# Shaping a minibinder against a Burkholderiaceae tail assembly chaperone

The target was a tail assembly chaperone from Burkholderiaceae: MPILSKATKGAILSAPHLKTETVDVPEWGDGVAVIVSEMSGLARDAYYAKHKADDKDVPISAVQADLLLVTVVDESGTQVLDESDIEALRAQGSAALDRVADAAMRINGMKPGAVEGAAKNSGAATSGASGSDSLPVSGSQ

The starting design was a 66-residue minibinder with two helices: MSKKELLEAEEQKIKSELGVRFHSFIVQFFDAKLEGNDEEAARLAAEFQEFYDRKKEEIERLRAAQ

The two are predicted to dock like this:
Amino acid sequence: MPILSKATKGAILSAPHLKTETVDVPEWGDGVAVIVSEMSGLARDAYYAKHKADDKDVPISAVQADLLLVTVVDESGTQVLDESDIEALRAQGSAALDRVADAAMRINGMKPGAVEGAAKNSGAATSGASGSDSLPVSGSQ
Amino acid sequence: MSKKELLEAEEQKIKSELGVRFHSFIVQFFDAKLEGNDEEAARLAAEFQEFYDRKKEEIERLRAAQ
């Protein structure tokens, strides 16, 4: 495996290396899906800074919408949503918002038991991962 | 206040509690990650998930009562 170096950095860093997961959202229409992505360092900085501002009156749908803004991407890995979409997102049913937000949290290591899951996903395709993604809890602290 | 209005008010109260706690979790989680304290970040994630699951179950019970 090549080490990042002055000679290799152009090839290695020419594209983002962020994990993604596709999430079905049938509540939004037949065949509708979103892609959630691992946050880039820049996206994480923006998300943290927004919440660090200590806004005490933050409804759960607003917190979830903010998470989706920094994690939902298109097939090219480009963020699809922006501030103008927050109120439309918050108007959606809680089941859809919860499902997408849960996946976004999981891929970003914000769920219990997310330890080493990324390494397993990179080295092994599992046939059951799509059907039971929330049942097993690893018990990791 | 009608039964429907009472159930809707209780659900809204729970959603408000979830929002406050979720926001606090985000700040605390990333504070811990920035300090390199992965154990604390994992503890915070487990604590929030237990709270979230409990409150989500309460909401489902309220909806089933309608």

On the target, the site combined nonpolar side chains (Ile60, Val63, Met105, Met110), a helix bearing Tyr47, Tyr48, His51 and Lys52, and a charged loop from Asp54 to Pro59. The binder's first helix covered most of this surface, while its second reached the target's Asp98, Lys111 and Pro112.

Nothing here was measured: all structures and outcomes were computed. Each round changed the running best, initially the starting design.

## The nonpolar patch and its rim

Round 1 paired Phe22Pro with Tyr52Lys, which, from what the model said, likely diminished binding greatly. Phe22 had rested against the target's Ile60, Val63 and Met105, and Tyr52 had hydrogen-bonded to its Asp98. The variant could not be placed reliably, so its contacts were unknown. Proline tends to break helices, making it a plausible culprit, but neither change was tested alone.

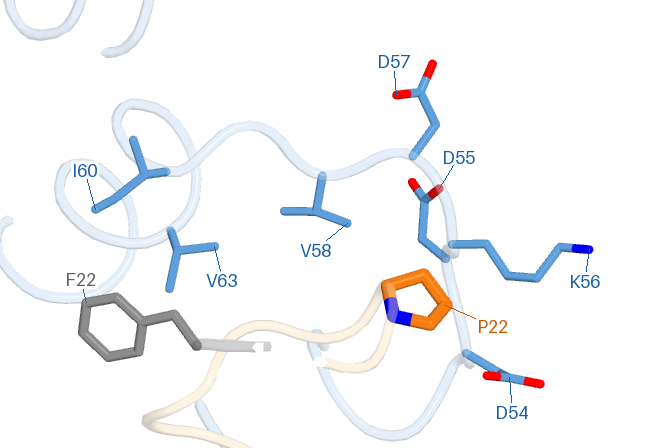
Phe22Pro, with the variant laid onto the earlier pose near target Val58, Ile60 and Val63, showing the old side chain in gray, the new in orange and target residues in blue. Throughout, dashed lines are the polar contacts of just the one model drawn; the text counts only contacts that most of the models share.

In round 2, adding Ala45Leu was expected to make binding weaker. This second-helix position traded target Lys111 for Met110, and the binder's Gln49 also stopped packing against Lys111. The larger side chain may have crowded that rim. The starting design stayed.

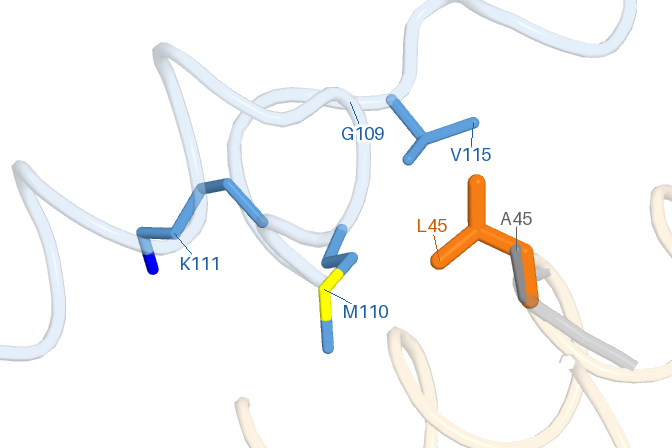
Ala45Leu near target Gly109, Met110, Lys111 and Val115, with the old binder laid onto the new pose.

## The charged loop and neighboring Ile60

Introduced in round 3, Ser16Tyr was a predicted improvement for binding. Serine at this first-helix position had no lasting contact, whereas tyrosine lay against the target's Asp57, Val58 and Pro59. The binder's Lys15 gained a backbone-to-backbone hydrogen bond with target Ile60, and its His23 gained hydrogen bonds to target His51 and the Asp54 backbone. The broad ring probably steadied the loop against the helix. This became the running best.

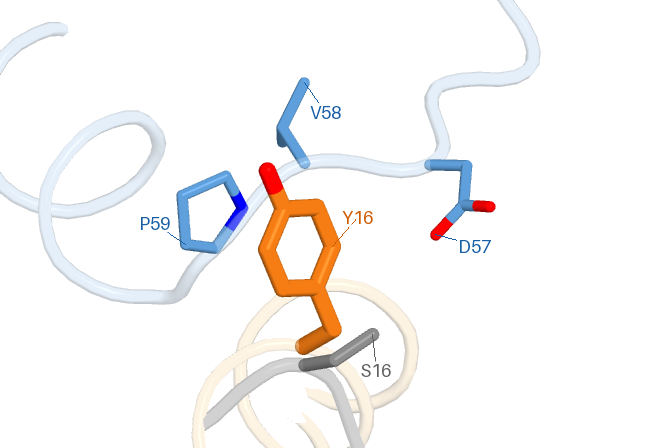
Ser16Tyr beside target Asp57, Val58 and Pro59.

Round 4 tried Tyr52Trp, which the model suggested would diminish binding. Tryptophan still touched target Ile60 but lost the hydrogen bond to Asp98. On the binder's other helix, Lys15 lost its backbone bond, and Tyr16 left target Val58 and Pro59 while gaining a hydrogen bond to Asp57. The bulkier ring may have disturbed the fit around the loop, and it was dropped.

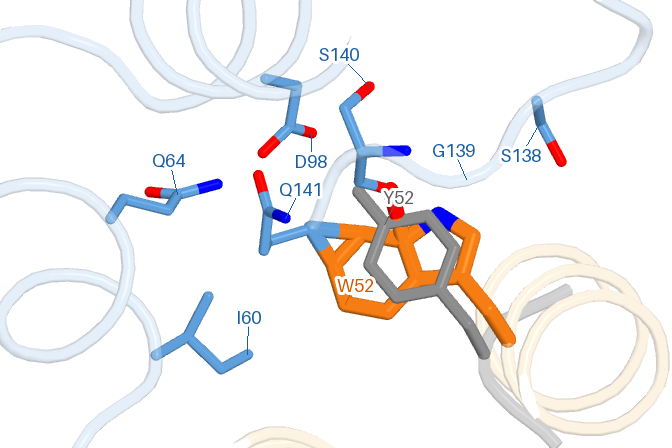
Tyr52Trp with target residues including Ile60, Gln64 and Asp98.

Putting Tyr16Asn into the binder in round 5 was predicted to weaken binding. Asparagine made none of the ring's loop contacts, and the backbone bond from binder Lys15 to target Ile60 vanished. A short polar side chain apparently could not replace that broad surface, so tyrosine stayed.

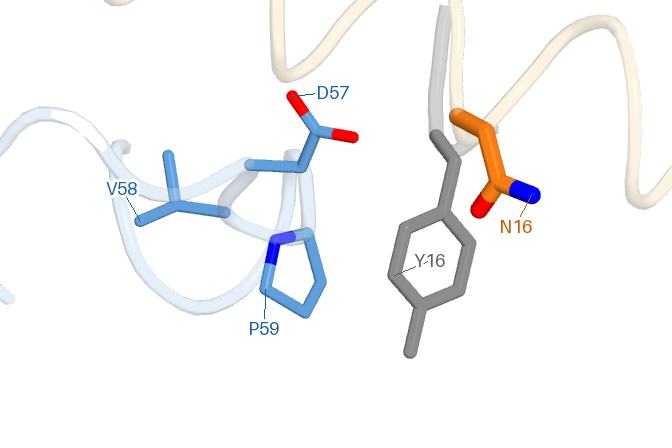
Tyr16Asn beside target Asp57, Val58 and Pro59.

His23Gly, in round 6, was a neutral change for modelled binding and was not kept. Histidine had hydrogen-bonded to target His51 and the Asp54 backbone; glycine only grazed the target's His51 and Val63. Those bonds may have been worth little, as often happens when water can supply alternatives.

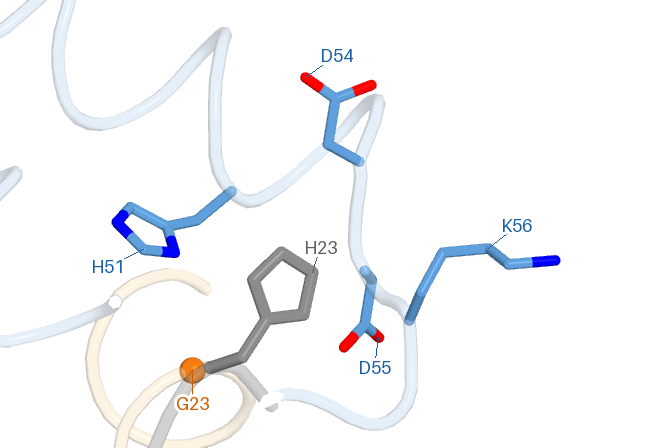
His23Gly near target His51, Asp54, Asp55 and Lys56.

According to the model, round 7's Lys15Ile and Tyr16Val likely reduced binding. Ile15 merely brushed target Ile60, without the backbone bond, and Val16 had no stable hold on the loop. Losing the ring could explain this, as in round 5, though the two effects were not separated. Both changes were discarded.

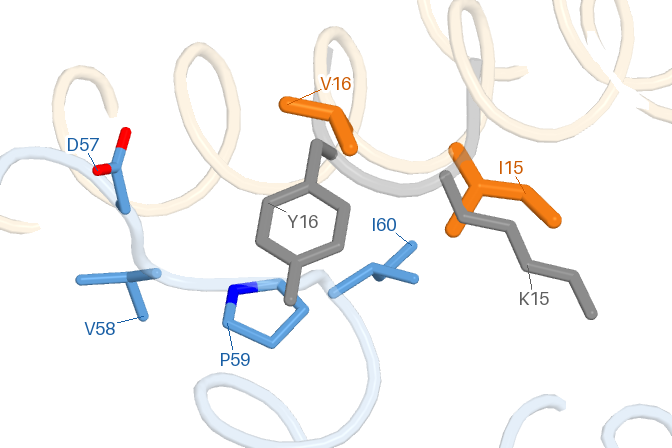
Lys15Ile and Tyr16Val along target Asp57, Val58, Pro59 and Ile60.

## Along the first helix

Adding Phe22Met and His23Lys in round 8 was expected to make binding tighter. Methionine kept phenylalanine's contacts with target Ile60, Val63 and Met105 and also reached Gln64. Lysine gave up hydrogen bonding to target His51 but still leaned on it, formed a salt bridge with Asp54, and bonded to the backbone of that loop at Asp54 and Lys56. A long, positive side chain plausibly suited the acidic loop, although neither change could claim the gain alone. The pair entered the running best.

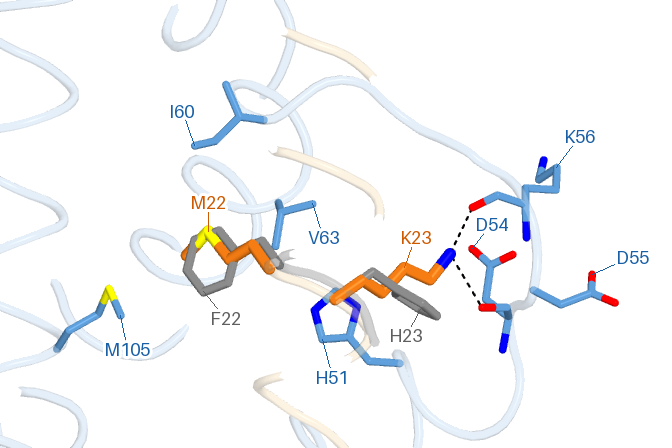
Phe22Met and His23Lys among target His51, Asp54, Lys56, Ile60, Val63 and Met105.

Introduced together in round 9, Lys15Arg, Leu18His and Arg63Ser were a large predicted setback. Arg15 preserved the backbone bond to target Ile60, and His18 touched Ile60 as leucine had. Ser63 lost only a glancing contact with target Ser94. Elsewhere, binder Met22 left target Gln64, and binder Tyr52 left Ile60. Placing polar histidine against a nonpolar side chain may have been costly, but the contacts did not fully explain the drop. None was kept.

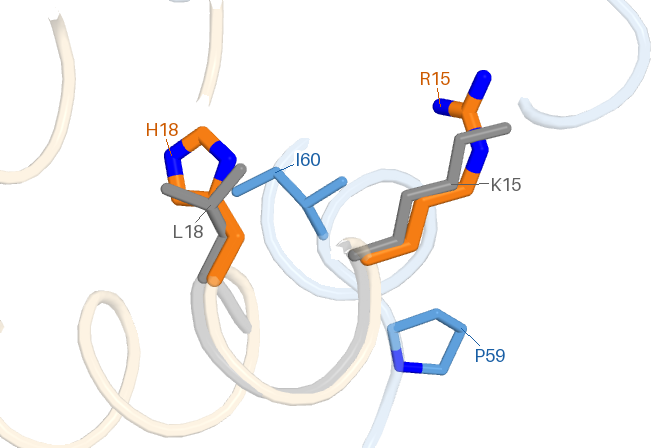
Lys15Arg and Leu18His beside target Pro59 and Ile60.

Round 10 combined Phe30Tyr and Lys56Tyr, which by the model's account likely diminished binding. The ring at position 30 retained target Arg44, Tyr48 and Met110 but lost Tyr47. On the second helix, Tyr56 offered only a faint touch in place of the salt bridge to target Asp98. Either loss could have mattered, and the running best stood.

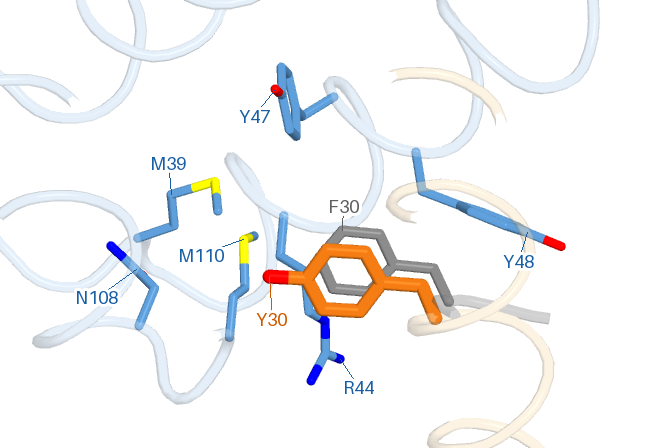
Phe30Tyr among target Arg44, Tyr47, Tyr48 and Met110.

In round 11, Met22Ile was predicted to make binding much weaker. Isoleucine held target Ile60 and Val63 but reached neither Gln64 nor Met105. Contacts shifted elsewhere too, and binder Lys15 lost its backbone bond. Isoleucine is shorter and branches close to the backbone, suggesting that this position needed reach and shape as well as nonpolar character. Methionine remained.

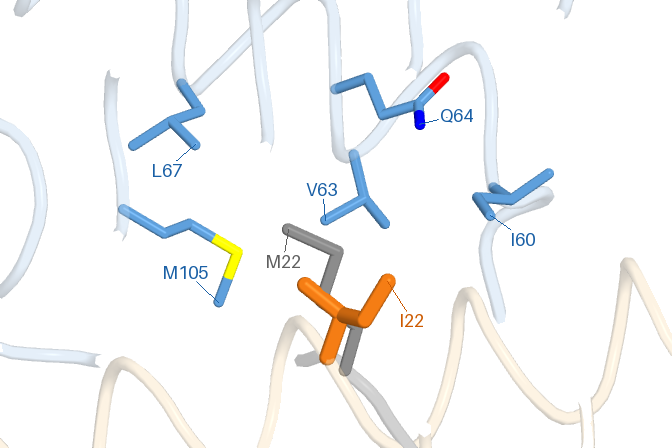
Met22Ile facing target Ile60, Val63, Gln64, Leu67 and Met105.

## The edges of the interface

Asp38Ala, introduced in round 12, was computed to be neutral for binding. Neither side chain at this second-helix position consistently touched the target, and small packing shifts elsewhere brought no evident benefit. It was not carried forward.

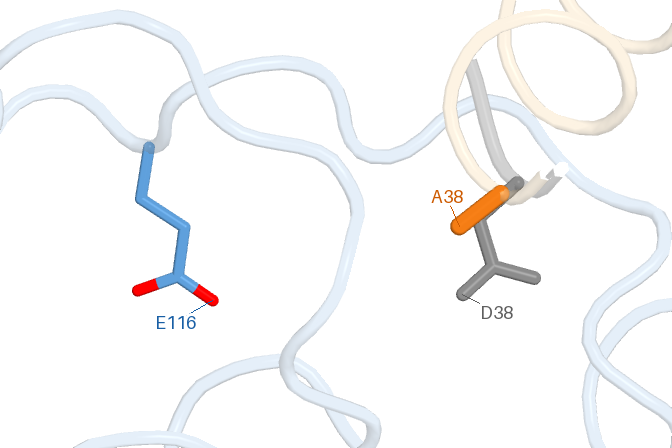
Asp38Ala shown with target Glu116.

From what the model said, Val20Ala and Ala42Thr in round 13 likely had little effect on binding. Alanine loosened valine's contact with target Asp57, while threonine just reached target Val115 from a previously unengaged position. Binder Tyr52 also lost its hydrogen bond to target Asp98, hinting that this bond was dispensable. Neither change was adopted.

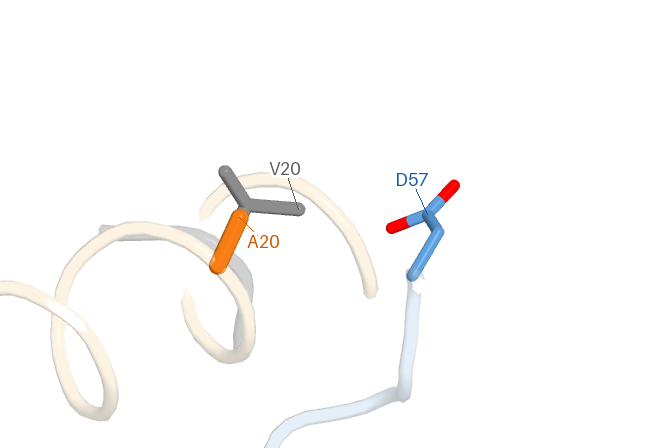
Val20Ala beside target Asp57.

Adding Glu10Gln and Lys15Gln in round 14 was expected to leave binding about the same. Position 10 stayed out of contact, and Gln15 retained the bond to target Ile60. Because that bond joined backbones, it presumably did not require lysine. The running best was unchanged.

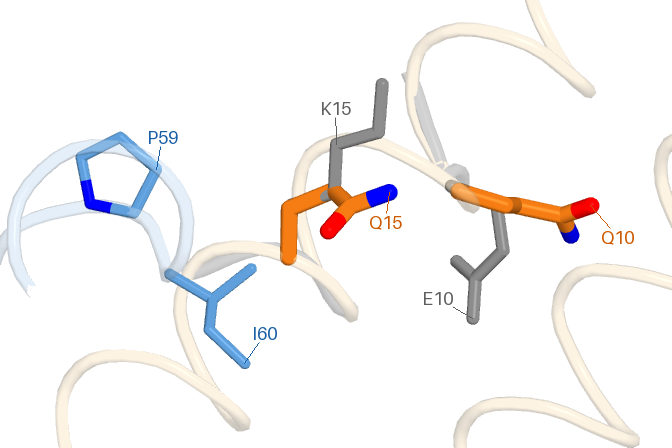
Glu10Gln and Lys15Gln shown with target Pro59 and Ile60.

## Across both helices

Round 15 brought in Asp31Tyr, Phe48Met and Gln49Phe, a severe setback for predicted binding. Asp31 had made a hydrogen bond to target Tyr48 and a salt bridge to Lys52; tyrosine only skimmed Tyr48. The binder's Met48 lost phenylalanine's contact with target Met105. Its Phe49 picked up Met105 but gave up the hydrogen bond to target Lys111. The damage could not be assigned to any one change, and all were dropped.

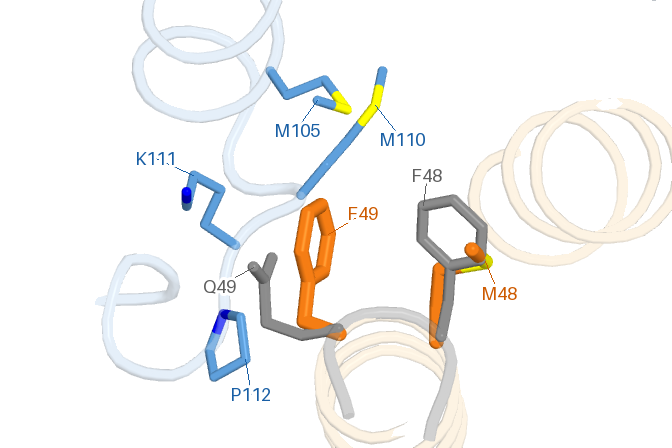
Phe48Met and Gln49Phe near target Met105, Met110, Lys111 and Pro112.

In round 16, the model indicated that Gln12Glu, Val20Arg and Tyr52Phe likely enhanced binding. Position 12 had no regular partner before or after. Arginine kept valine's contact with target Asp57 and added a salt bridge to it. Phe52 rested on target Ile60 and Asp98 without tyrosine's hydrogen bond, while binder Met22 slipped off target Met105. More positive charge facing the acidic loop was an appealing explanation, though arginine was never tested alone. This became the running best.

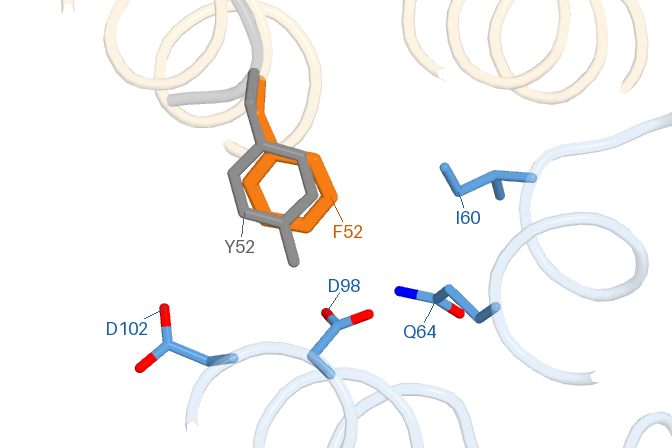
Tyr52Phe among target Ile60, Gln64, Asp98 and Asp102.

Adding Met22Phe, Phe29Trp and Asp31Lys in round 17 was predicted to make little difference to binding. Phe22 kept target Ile60 and Val63 and exchanged Gln64 for Met105, while Trp29 covered target Gly109 and Met110 as phenylalanine had. Lys31 lost aspartate's bonds to target Tyr48 and Lys52. Either those bonds mattered little or the other changes compensated. The variant was not kept.

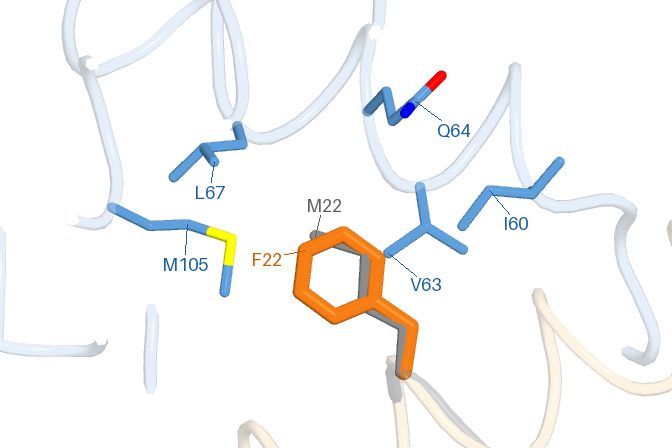
Met22Phe facing target Ile60, Val63, Gln64, Leu67 and Met105.

## The interface as a whole

The overall best came from round 16 and carried Gln12Glu, Ser16Tyr, Val20Arg, Phe22Met, His23Lys and Tyr52Phe. Its interface was modelled confidently, and its predicted binding was far better than that of the starting design.

Its sequence was: MSKKELLEAEEEKIKYELGRRMKSFIVQFFDAKLEGNDEEAARLAAEFQEFFDRKKEEIERLRAAQ

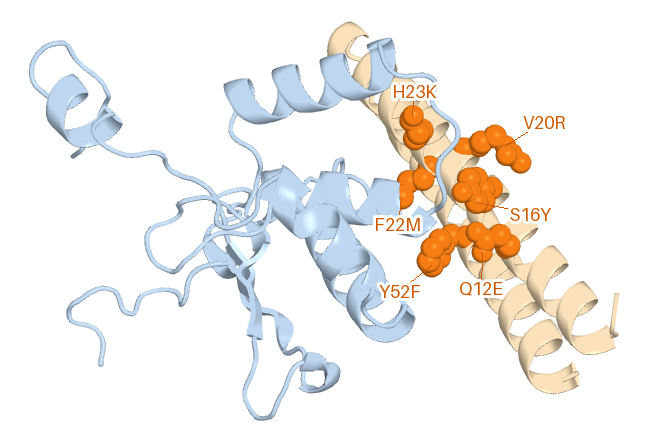
The final complex, with the target in pale blue, the binder in pale orange and side chains that differ from the start as orange spheres.

At the target's charged loop, the predictions favored a broad ring at binder position 16, where tyrosine gave the only gain traced to a single change. They also favored designs with long, positive side chains at positions 20 and 23, facing target Asp57 and Asp54, though both arrived with other changes. Binder position 15 contributed a backbone bond to target Ile60 and accepted lysine or glutamine.

Around target Ile60 and Val63, the favored designs had leucine at binder position 18, methionine or phenylalanine at 22, and phenylalanine or tyrosine at 52. They retained the binder's Phe25, Phe29, Phe30 and Phe48 over the surface around target Met105 and Met110, and its Lys56 opposite target Asp98.

The predictions argued directly against asparagine at binder position 16, isoleucine at 22, leucine at 45 and tryptophan at 52. With less certainty, since the changes came in groups, they also discouraged proline at 22, a polar side chain at 18, and replacing the binder's Phe30, Phe48 or Lys56.